A helical leucine lies at the center of the site that this nanobody covers on Cmr5, a CRISPR type III-B/RAMP module-associated protein from Aquificaceae. All structures and binding effects described here are computed rather than measured.

Target sequence: MRMKEQIRAGKAYSFVEEVKNTKDSIEGKYKSLAKRLPQMITQNGLLSTLSFLKSKGKGEHELLLKHICEYLAEELSLEKKDCKYLIKELLNMNLERYMFISQEAIYFAIWLKRIAEGELEDDTP

Starting nanobody sequence: QVQLVESGGGLVQAGASLRLSCAASGSLSGILILLMGWYRQAPGKQRELVAAILIWDDSINYADSVKGRFTISRDRAKNMVYLQMNSLKPEDTAVYYCNFVLAFGFLLLGSWGQGTQVTVSS

Backbone model:
């Protein structure tokens, strides 16, 4: 509800602030990727999106993967917040729970896109 | 659809070794394999995990009863999974099933083989 949206926005803002402070100057690449994230999840599914980010492995993909995994692990109240334990939890879910957490990931991704669009700089041409 | 076929079961004496193999056949188009594993079911018992590989990072989980005796491995190119079973005991007697966990779009699906019998005599 509204309290949930405040939590989503707050976490998205925190992650975007982390991106701003990254020494690797990946800000624009992260912004571009975050803008596509909601569509990636809605078109390909949560697990496929996470696996794609993992396969790219470095830079903005790794950071975005870390942020999504941390958010969802917190949403699931997991003791460990890294992606390995999130993936294990997702693989053990029934369909109803998996669809629910996938929708939560989409809601978070929409906020991350909005905050990234407003706070991060584009890449220099 | 994906079909799994196990092989390598049989009747052996206690202390012997066996190697199980499982191959995926059928179309894998649009399918992401997330986990490959082996389960077993002894007569009158529930099906239990024996060993599994999480494709995410190739980490492996073994049942306590088989640690140090069984080794799971996979062939990435052929989408095959193997179970090397050493120092077999009568309590390892069961039907062994291959299992893949798959993603296809928003669906999370399990695929199972028909099973292969392993019998370990005293």
């Amino acid at each position: 509800m509204r309290m949930k949206e405040q939590i989503r926005a707050g976490k998205a803002y925190s992650f975007v602030e982390e991106v701003k402070n990254t020494k690797d100057s990946i800000e624009g690449k992260y912004k571009s990727l975050a803008k596509r994230l909601p569509q990636m999840i809605t078109q390909n599914g949560l697990l496929s999106t996470l696996s794609f980010l993992k396969s790219k492995g470095k830079g903005e993909h790794e950071l975005l993967l870390k942020h999504i995994c941390e958010y969802l692990a917190e949403e699931l109240s997991l003791e460990k917040k890294d992606c390995k334990y999130l993936i294990k939890e997702l693989l053990n879910m029934n369909l109803e729970r998996y669809m629910f957490i996938s929708q939560e990931a989409i809601y978070f991704a929409i906020w991350l896109k909005r905050i990234a669009e407003g706070e991060l700089e584009d890449d220099t041409p | 659809q994906v079909q799994l076929v196990e092989s390598g079961g049989g009747l052996v004496q206690a202390g012997a070794s066996l190697r199980l193999s499982c191959a995926a056949s059928g179309s894998l188009s649009g399918i992401l394999i997330l986990l490959m594993g082996w389960y077993r079911q002894a007569p009158g018992k529930q099906r239990e995990l024996v060993a599994a590989i999480l494709i995410w990072d190739d980490s492996i989980n073994y049942a306590d009863s088989v640690k140090g005796r069984f080794t799971i491995s996979r062939d990435r190119a052929k989408n095959m999974v193997y179970l090397q079973m050493n120092s077999l005991k009568p309590e390892d007697t069961a039907v062994y099933y291959c299992n893949f966990v798959l993603a296809f779009g928003f669906l999370l699906l399990g695929s199972w083989g028909q099973g292969t019998q392993v019998t370990v005599s005293s």

Numbering runs sequentially along each chain, not by an antibody scheme. The central leucine, target L91, initially meets binder L34 and L35 in CDR1 and L108 in CDR3. In CDR2, W56 lies against target L50, K54, L65, C83 and I87, and D57 forms a salt bridge with target K84. Each design is made from, and compared with, the best so far, called the baseline.

The first design combines I31V in CDR1, where the isoleucine has no lasting target contact, with L54Y in CDR2, where the leucine rests on target K88. If the binder takes on both, its engagement is predicted to be enhanced. V31 remains free, while Y54 reaches target L91 as well as K88. Target K84 loses its salt bridge to D57 but meets W56. The broader ring plausibly helps, though it is not tested alone. Both edits are kept.

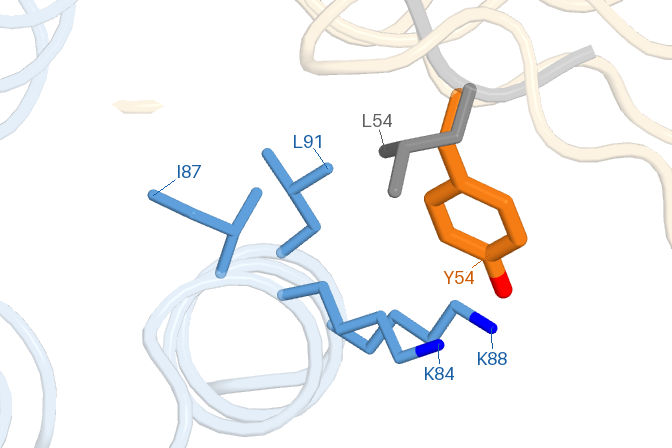
L54Y near target K84, K88 and L91, with the old side chain gray, the new one orange and target residues blue. Throughout, dashed lines are the polar contacts of just the one model drawn; the text goes by what most predictions agree on, which may be fewer bonds.

L34M alters a CDR1 leucine that touches target L47 and L91. What it produces in the model is much tighter binding. M34 keeps both partners, and binder F106 gains target I106. The flexible, unbranched methionine may fit between the target leucines more easily. It joins the baseline.

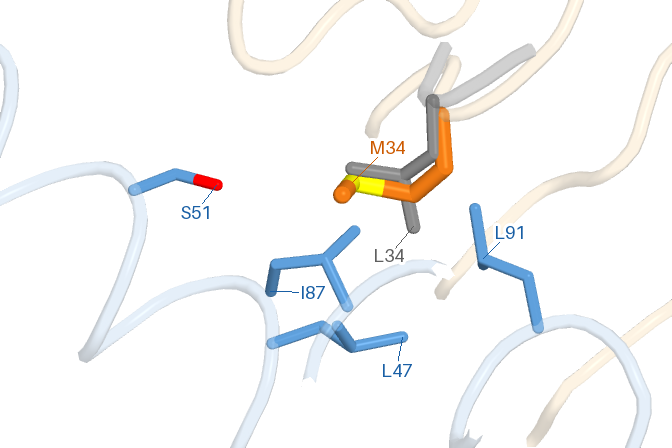
L34M beside target L47, I87 and L91.

A103V, F106Y and L108I all fall in CDR3. A103 touches target L47; F106 meets target T42, G45, S102 and I106; and L108 lies on target L91 and Y98. This variant is predicted to perform worse than the baseline. Y106 hydrogen-bonds to the backbone of target I41 and T42, but I108 trades target L91 for L47, M34 loses target L47, and L107 loses target L95. The disturbed packing may outweigh the new bonds.

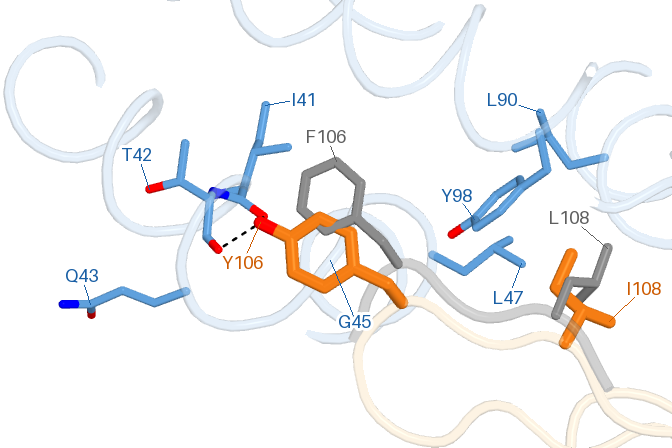
F106Y and L108I with target I41, T42, L47 and Y98.

L35N, G105S and L107R come next. L35 grazes target L91, G105 skims target N44, G45 and Y98, and L107 rests on target L95. With these edits, predicted engagement is severely impaired. No reliable binding arrangement emerges, so contacts cannot explain the loss, though polar groups may suit this largely nonpolar surface poorly.

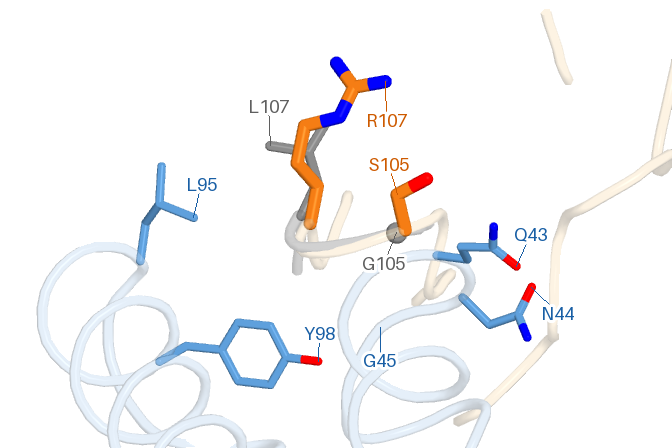
G105S and L107R near target N44, G45, L95 and Y98.

L108K replaces the leucine lying on target L91 and Y98. The computed result is essentially unaltered binding. K108 lies along target L47 and Y98 and hydrogen-bonds to the backbone of L90, L91 and M93, at a helix end where carbonyls can accept its amine. Y54 and W56 also gain hydrogen bonds, but F106 loses target T42 and G45, and L107 loses target L95. Gains and losses appear to cancel, and the edit is not adopted.

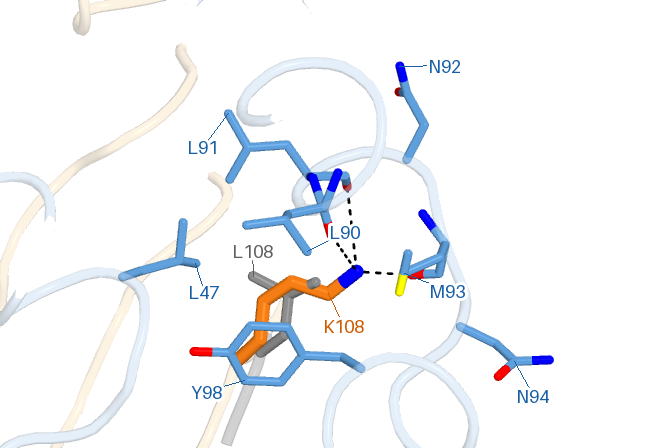
L108K among target L47, L90, L91, M93 and Y98.

L107G removes the CDR3 side chain that covers target L95. Against the target, this variant is expected to perform far worse than the baseline. G107 makes no lasting contact and the binder shifts, taking M34 off target L47 and F106 off target T42 and G45, despite new hydrogen bonds to target K88 and N92. The leucine probably steadies the loop as well as burying nonpolar surface.

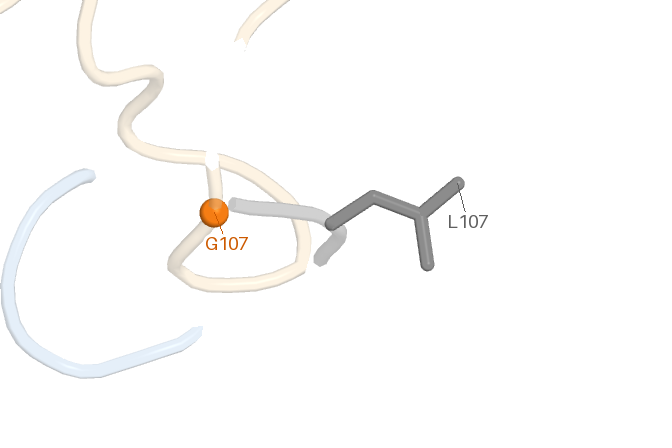
L107G, with the old binder laid onto the new pose and no target residue close enough to draw.

D57N, S59G and G105Q alter residues with only glancing contacts: D57 with target K84, S59 with target K88, and G105 with target N44, G45 and Y98. If the binder takes them on, its modelled engagement is greatly impaired. The complex cannot be placed with confidence. Lost charge, a looser CDR2 or crowding at position 105 could each contribute.

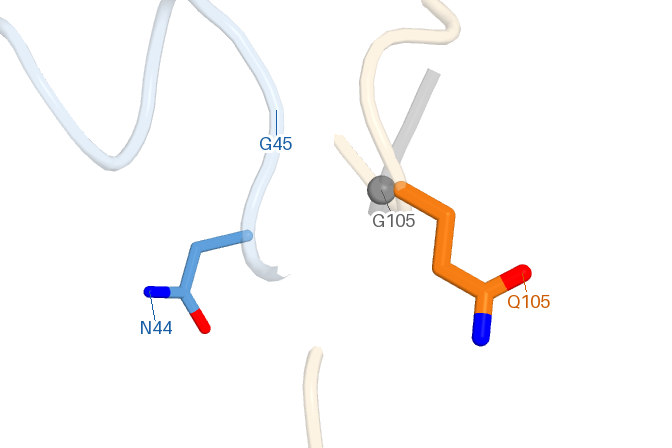
G105Q near target N44 and G45, with the variant laid onto the earlier pose.

D57T changes only the aspartate that brushes target K84. What it produces is much weaker predicted binding. T57 sits more closely against that lysine and W56 gains target S51, so the contacts do not explain the loss. A negative charge near the target's lysines may matter even without a stable salt bridge.

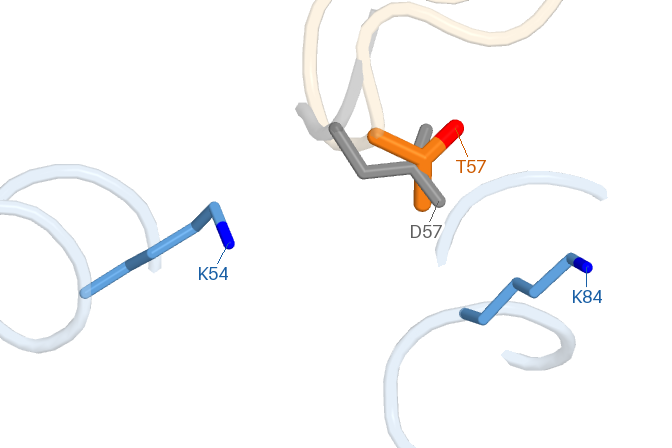
D57T with target K54 and K84.

W56F is paired with L107G. W56 spans target L50, K54, L65, C83, K84 and I87, while L107 touches target L95. The variant performs far worse than the baseline in the prediction, with no dependable pose. A smaller ring may underfill the tryptophan's site, but L107G is already very costly alone, so the effect of W56F is unresolved.

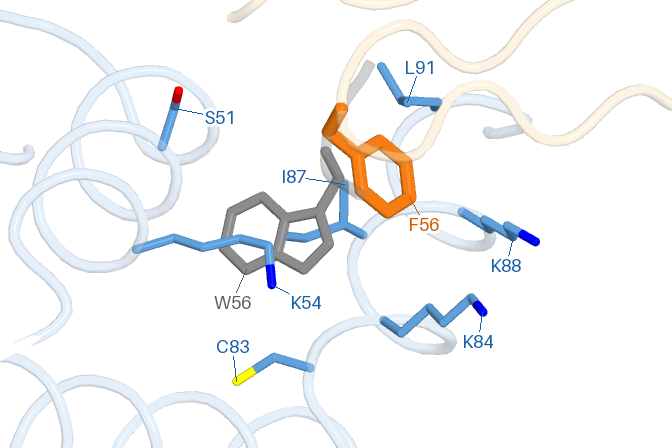
W56F among target K54, C83, K84 and I87.

Another design carries L32P, Y54S and D57Q. L32 in CDR1 skims target L47, S48 and S51, Y54 covers target K88 and L91, and D57 borders target K84. With these edits, engagement is expected to be badly impaired. The binder's placement becomes uncertain, possibly because proline constrains CDR1 while CDR2 loses both a ring and a charge.

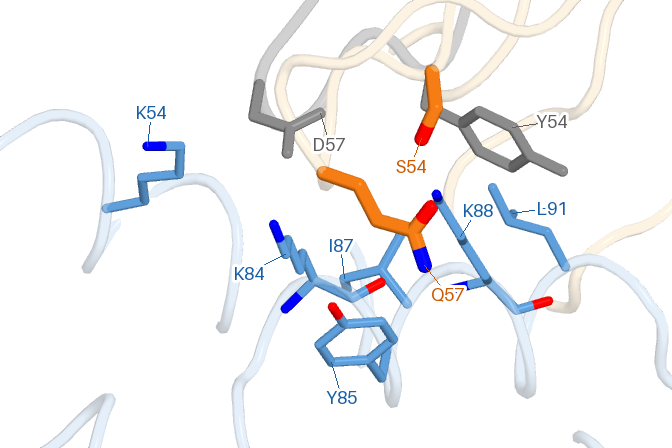
Y54S and D57Q near target K84, K88 and L91, with the variant laid onto the earlier pose.

M34L, Y54K and F106R span all three loops. M34 touches target L47 and L91, Y54 target K88 and L91, and F106 target T42, G45, S102 and I106. What they produce is far weaker modelled binding, without a trustworthy complex. The design undoes the favorable methionine edit and adds positive charge at nonpolar contacts, where binder K54 may also repel target K88.

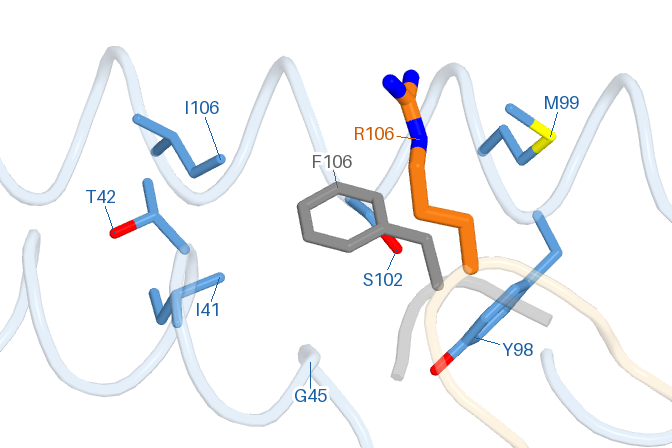
F106R near target T42, G45, S102 and I106, with the variant laid onto the earlier pose.

L32T, Y54W and F106H replace the leucine near target S48, the tyrosine on target K88 and L91, and the phenylalanine on the patch around target G45. This variant is predicted to fare far worse than the baseline. T32 hydrogen-bonds to target S48 and H106 to the backbone of target T42, while W54 keeps the tyrosine's partners. However, position 106 loses its packing, W56 leaves target K84, and L108 leaves target Y98. Hydrogen bonds again seem a poor exchange for nonpolar contact.

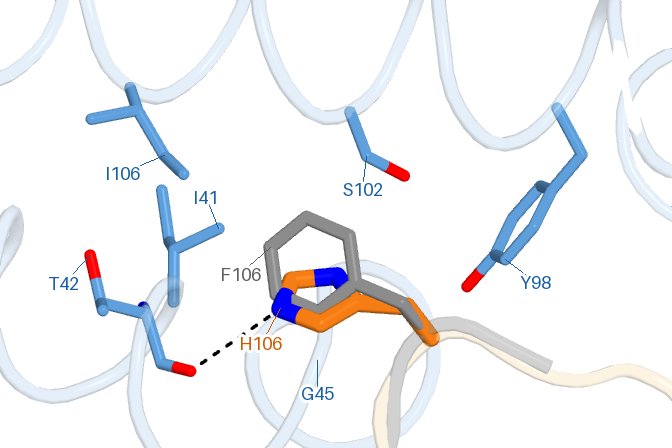
F106H with target T42, G45, S102 and I106.

V101I, F104K and L108K modify CDR3, where V101 grazes target L91, F104 has no lasting partner, and L108 meets target L91 and Y98. If the binder takes on this set, its predicted engagement is enhanced. I101 settles against target L91, and K104 stays free. K108 touches target L47, L91 and Y98 and bonds to the backbone of L90, L91 and M93. W56 gains a backbone hydrogen bond with target K54, while F106 loosens from target G45. Since L108K alone is neutral, the gain probably needs a companion edit, perhaps through fuller cover of target L91. All three enter the baseline.

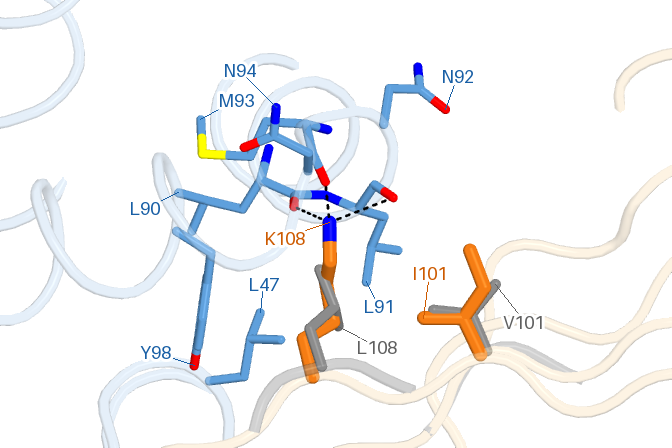
L108K and V101I around target L47, L90, L91, M93 and Y98.

Y54F, D57I and A103L alter the ring on target K88 and L91, the aspartate near target K84, and the alanine on target L47. The computed result is much weaker binding, and no credible pose is found. The lost hydroxyl, the lost charge and the added bulk at position 103 cannot be separated.

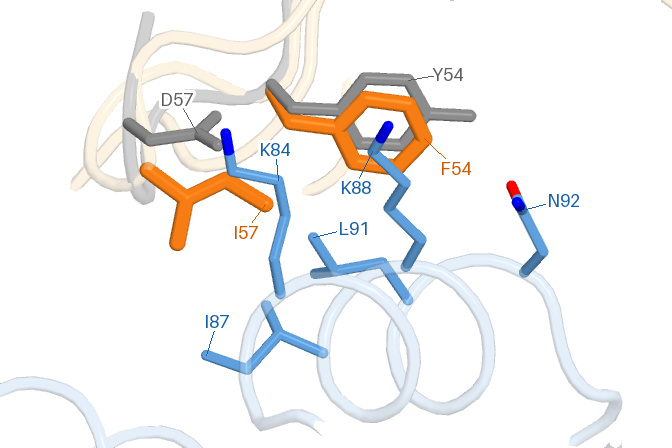
Y54F and D57I near target K84, K88, L91 and N92.

Y54N, D57E and L107I change the same CDR2 pair, along with the leucine on target L95. The variant is expected to perform far worse than the baseline. Its placement is too uncertain to interpret. D57E preserves charge and L107I nonpolar character, which makes the missing ring a suspect, although side-chain length and branching may also matter.

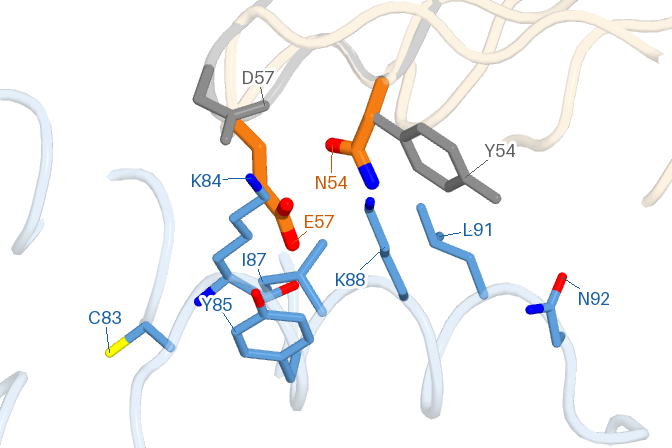
Y54N and D57E near target K84, K88 and L91, with the variant laid onto the earlier pose.

L32V, L102Y and F106I follow. L32 skims target L47, S48 and S51, L102 has no lasting contact, and F106 now only brushes target I41, T42, G45, Y98 and M99. With these edits, modelled engagement is enhanced. Binder I106 fits against target G45 and M99, V32 remains peripheral, and Y102 stays free. M34 gains target I87, while I101 eases off target L91. A compact aliphatic group may suit position 106, though no design isolates it. All three edits are carried forward.

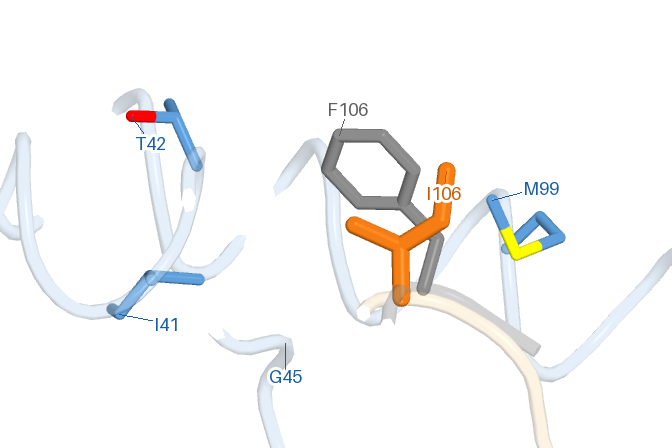
F106I beside target I41, T42, G45 and M99.

Y54T, I101V and K108D surround target L91. Y54 covers it and target K88, I101 grazes it, and K108 bonds to the backbone there while touching target L47 and Y98. What they produce is far weaker predicted binding, with no reliable arrangement. Aspartate cannot donate the lysine's hydrogen bonds and threonine lacks the tyrosine's reach, either of which could contribute.

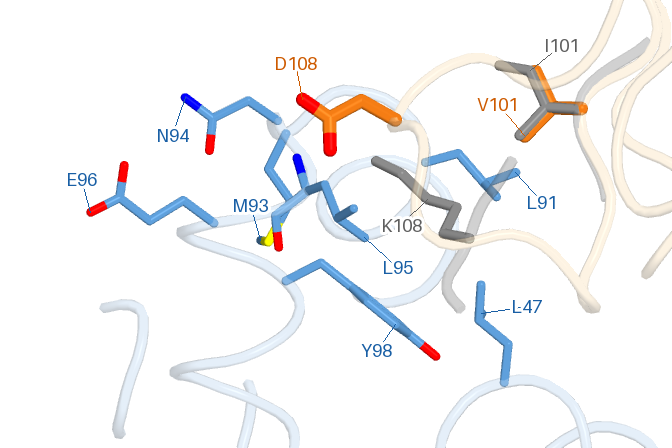
K108D and I101V near target L47, L91, M93 and Y98, with the variant laid onto the earlier pose.

V32M and D57V replace the valine skimming target S48 and S51 and the aspartate bordering target K84. Against the target, this variant is predicted to perform far worse than the baseline. M32 stays peripheral, while V57 meets target K84, I87 and K88. Although Y54 and S59 gain hydrogen bonds, W56 loses target L50 and K54, and M34 loses target I87. As with D57T, closer packing apparently fails to replace the aspartate.

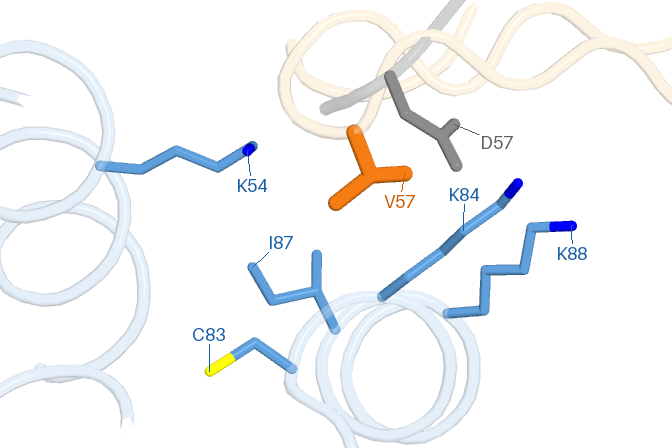
D57V with target K54, K84, I87 and K88.

The best design overall carries I31V, L32V, L34M, L54Y, V101I, L102Y, F104K, F106I and L108K. Its interface is modelled with confidence, and it is predicted to bind far better than the starting nanobody.

Final sequence: QVQLVESGGGLVQAGASLRLSCAASGSLSGVVIMLMGWYRQAPGKQRELVAAIYIWDDSINYADSVKGRFTISRDRAKNMVYLQMNSLKPEDTAVYYCNFIYAKGILKLGSWGQGTQVTVSS

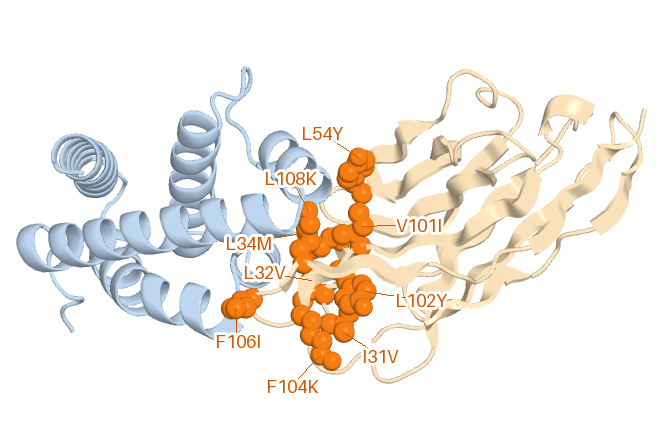
The final complex, with the target pale blue, the binder pale orange and side chains that differ from the start as orange spheres.

The predictions favor a binder that covers target L47, I87 and L91 with well-fitted nonpolar groups. Methionine at binder position 34 has the clearest support, as the only edit that improves a design by itself. Alongside it, the best design places Y54 over target K88 and L91, W56 between the helices bearing target L50 and I87, and a small A103 on target L47. It also has an aliphatic residue at 106, facing target G45 and M99, and a lysine at 108 that combines packing with backbone hydrogen bonds, although the gains involving these two come from combined edits.

The predictions also favor keeping binder D57 and L107, whose modest contacts understate the cost of replacing them. They disfavor glycine at 107 and threonine at 57. With less certainty, because the edits come in groups, they disfavor small polar or charged residues at 54, more polar residues at 106, an acid at 108, and new hydrogen bonds gained at the expense of nonpolar packing.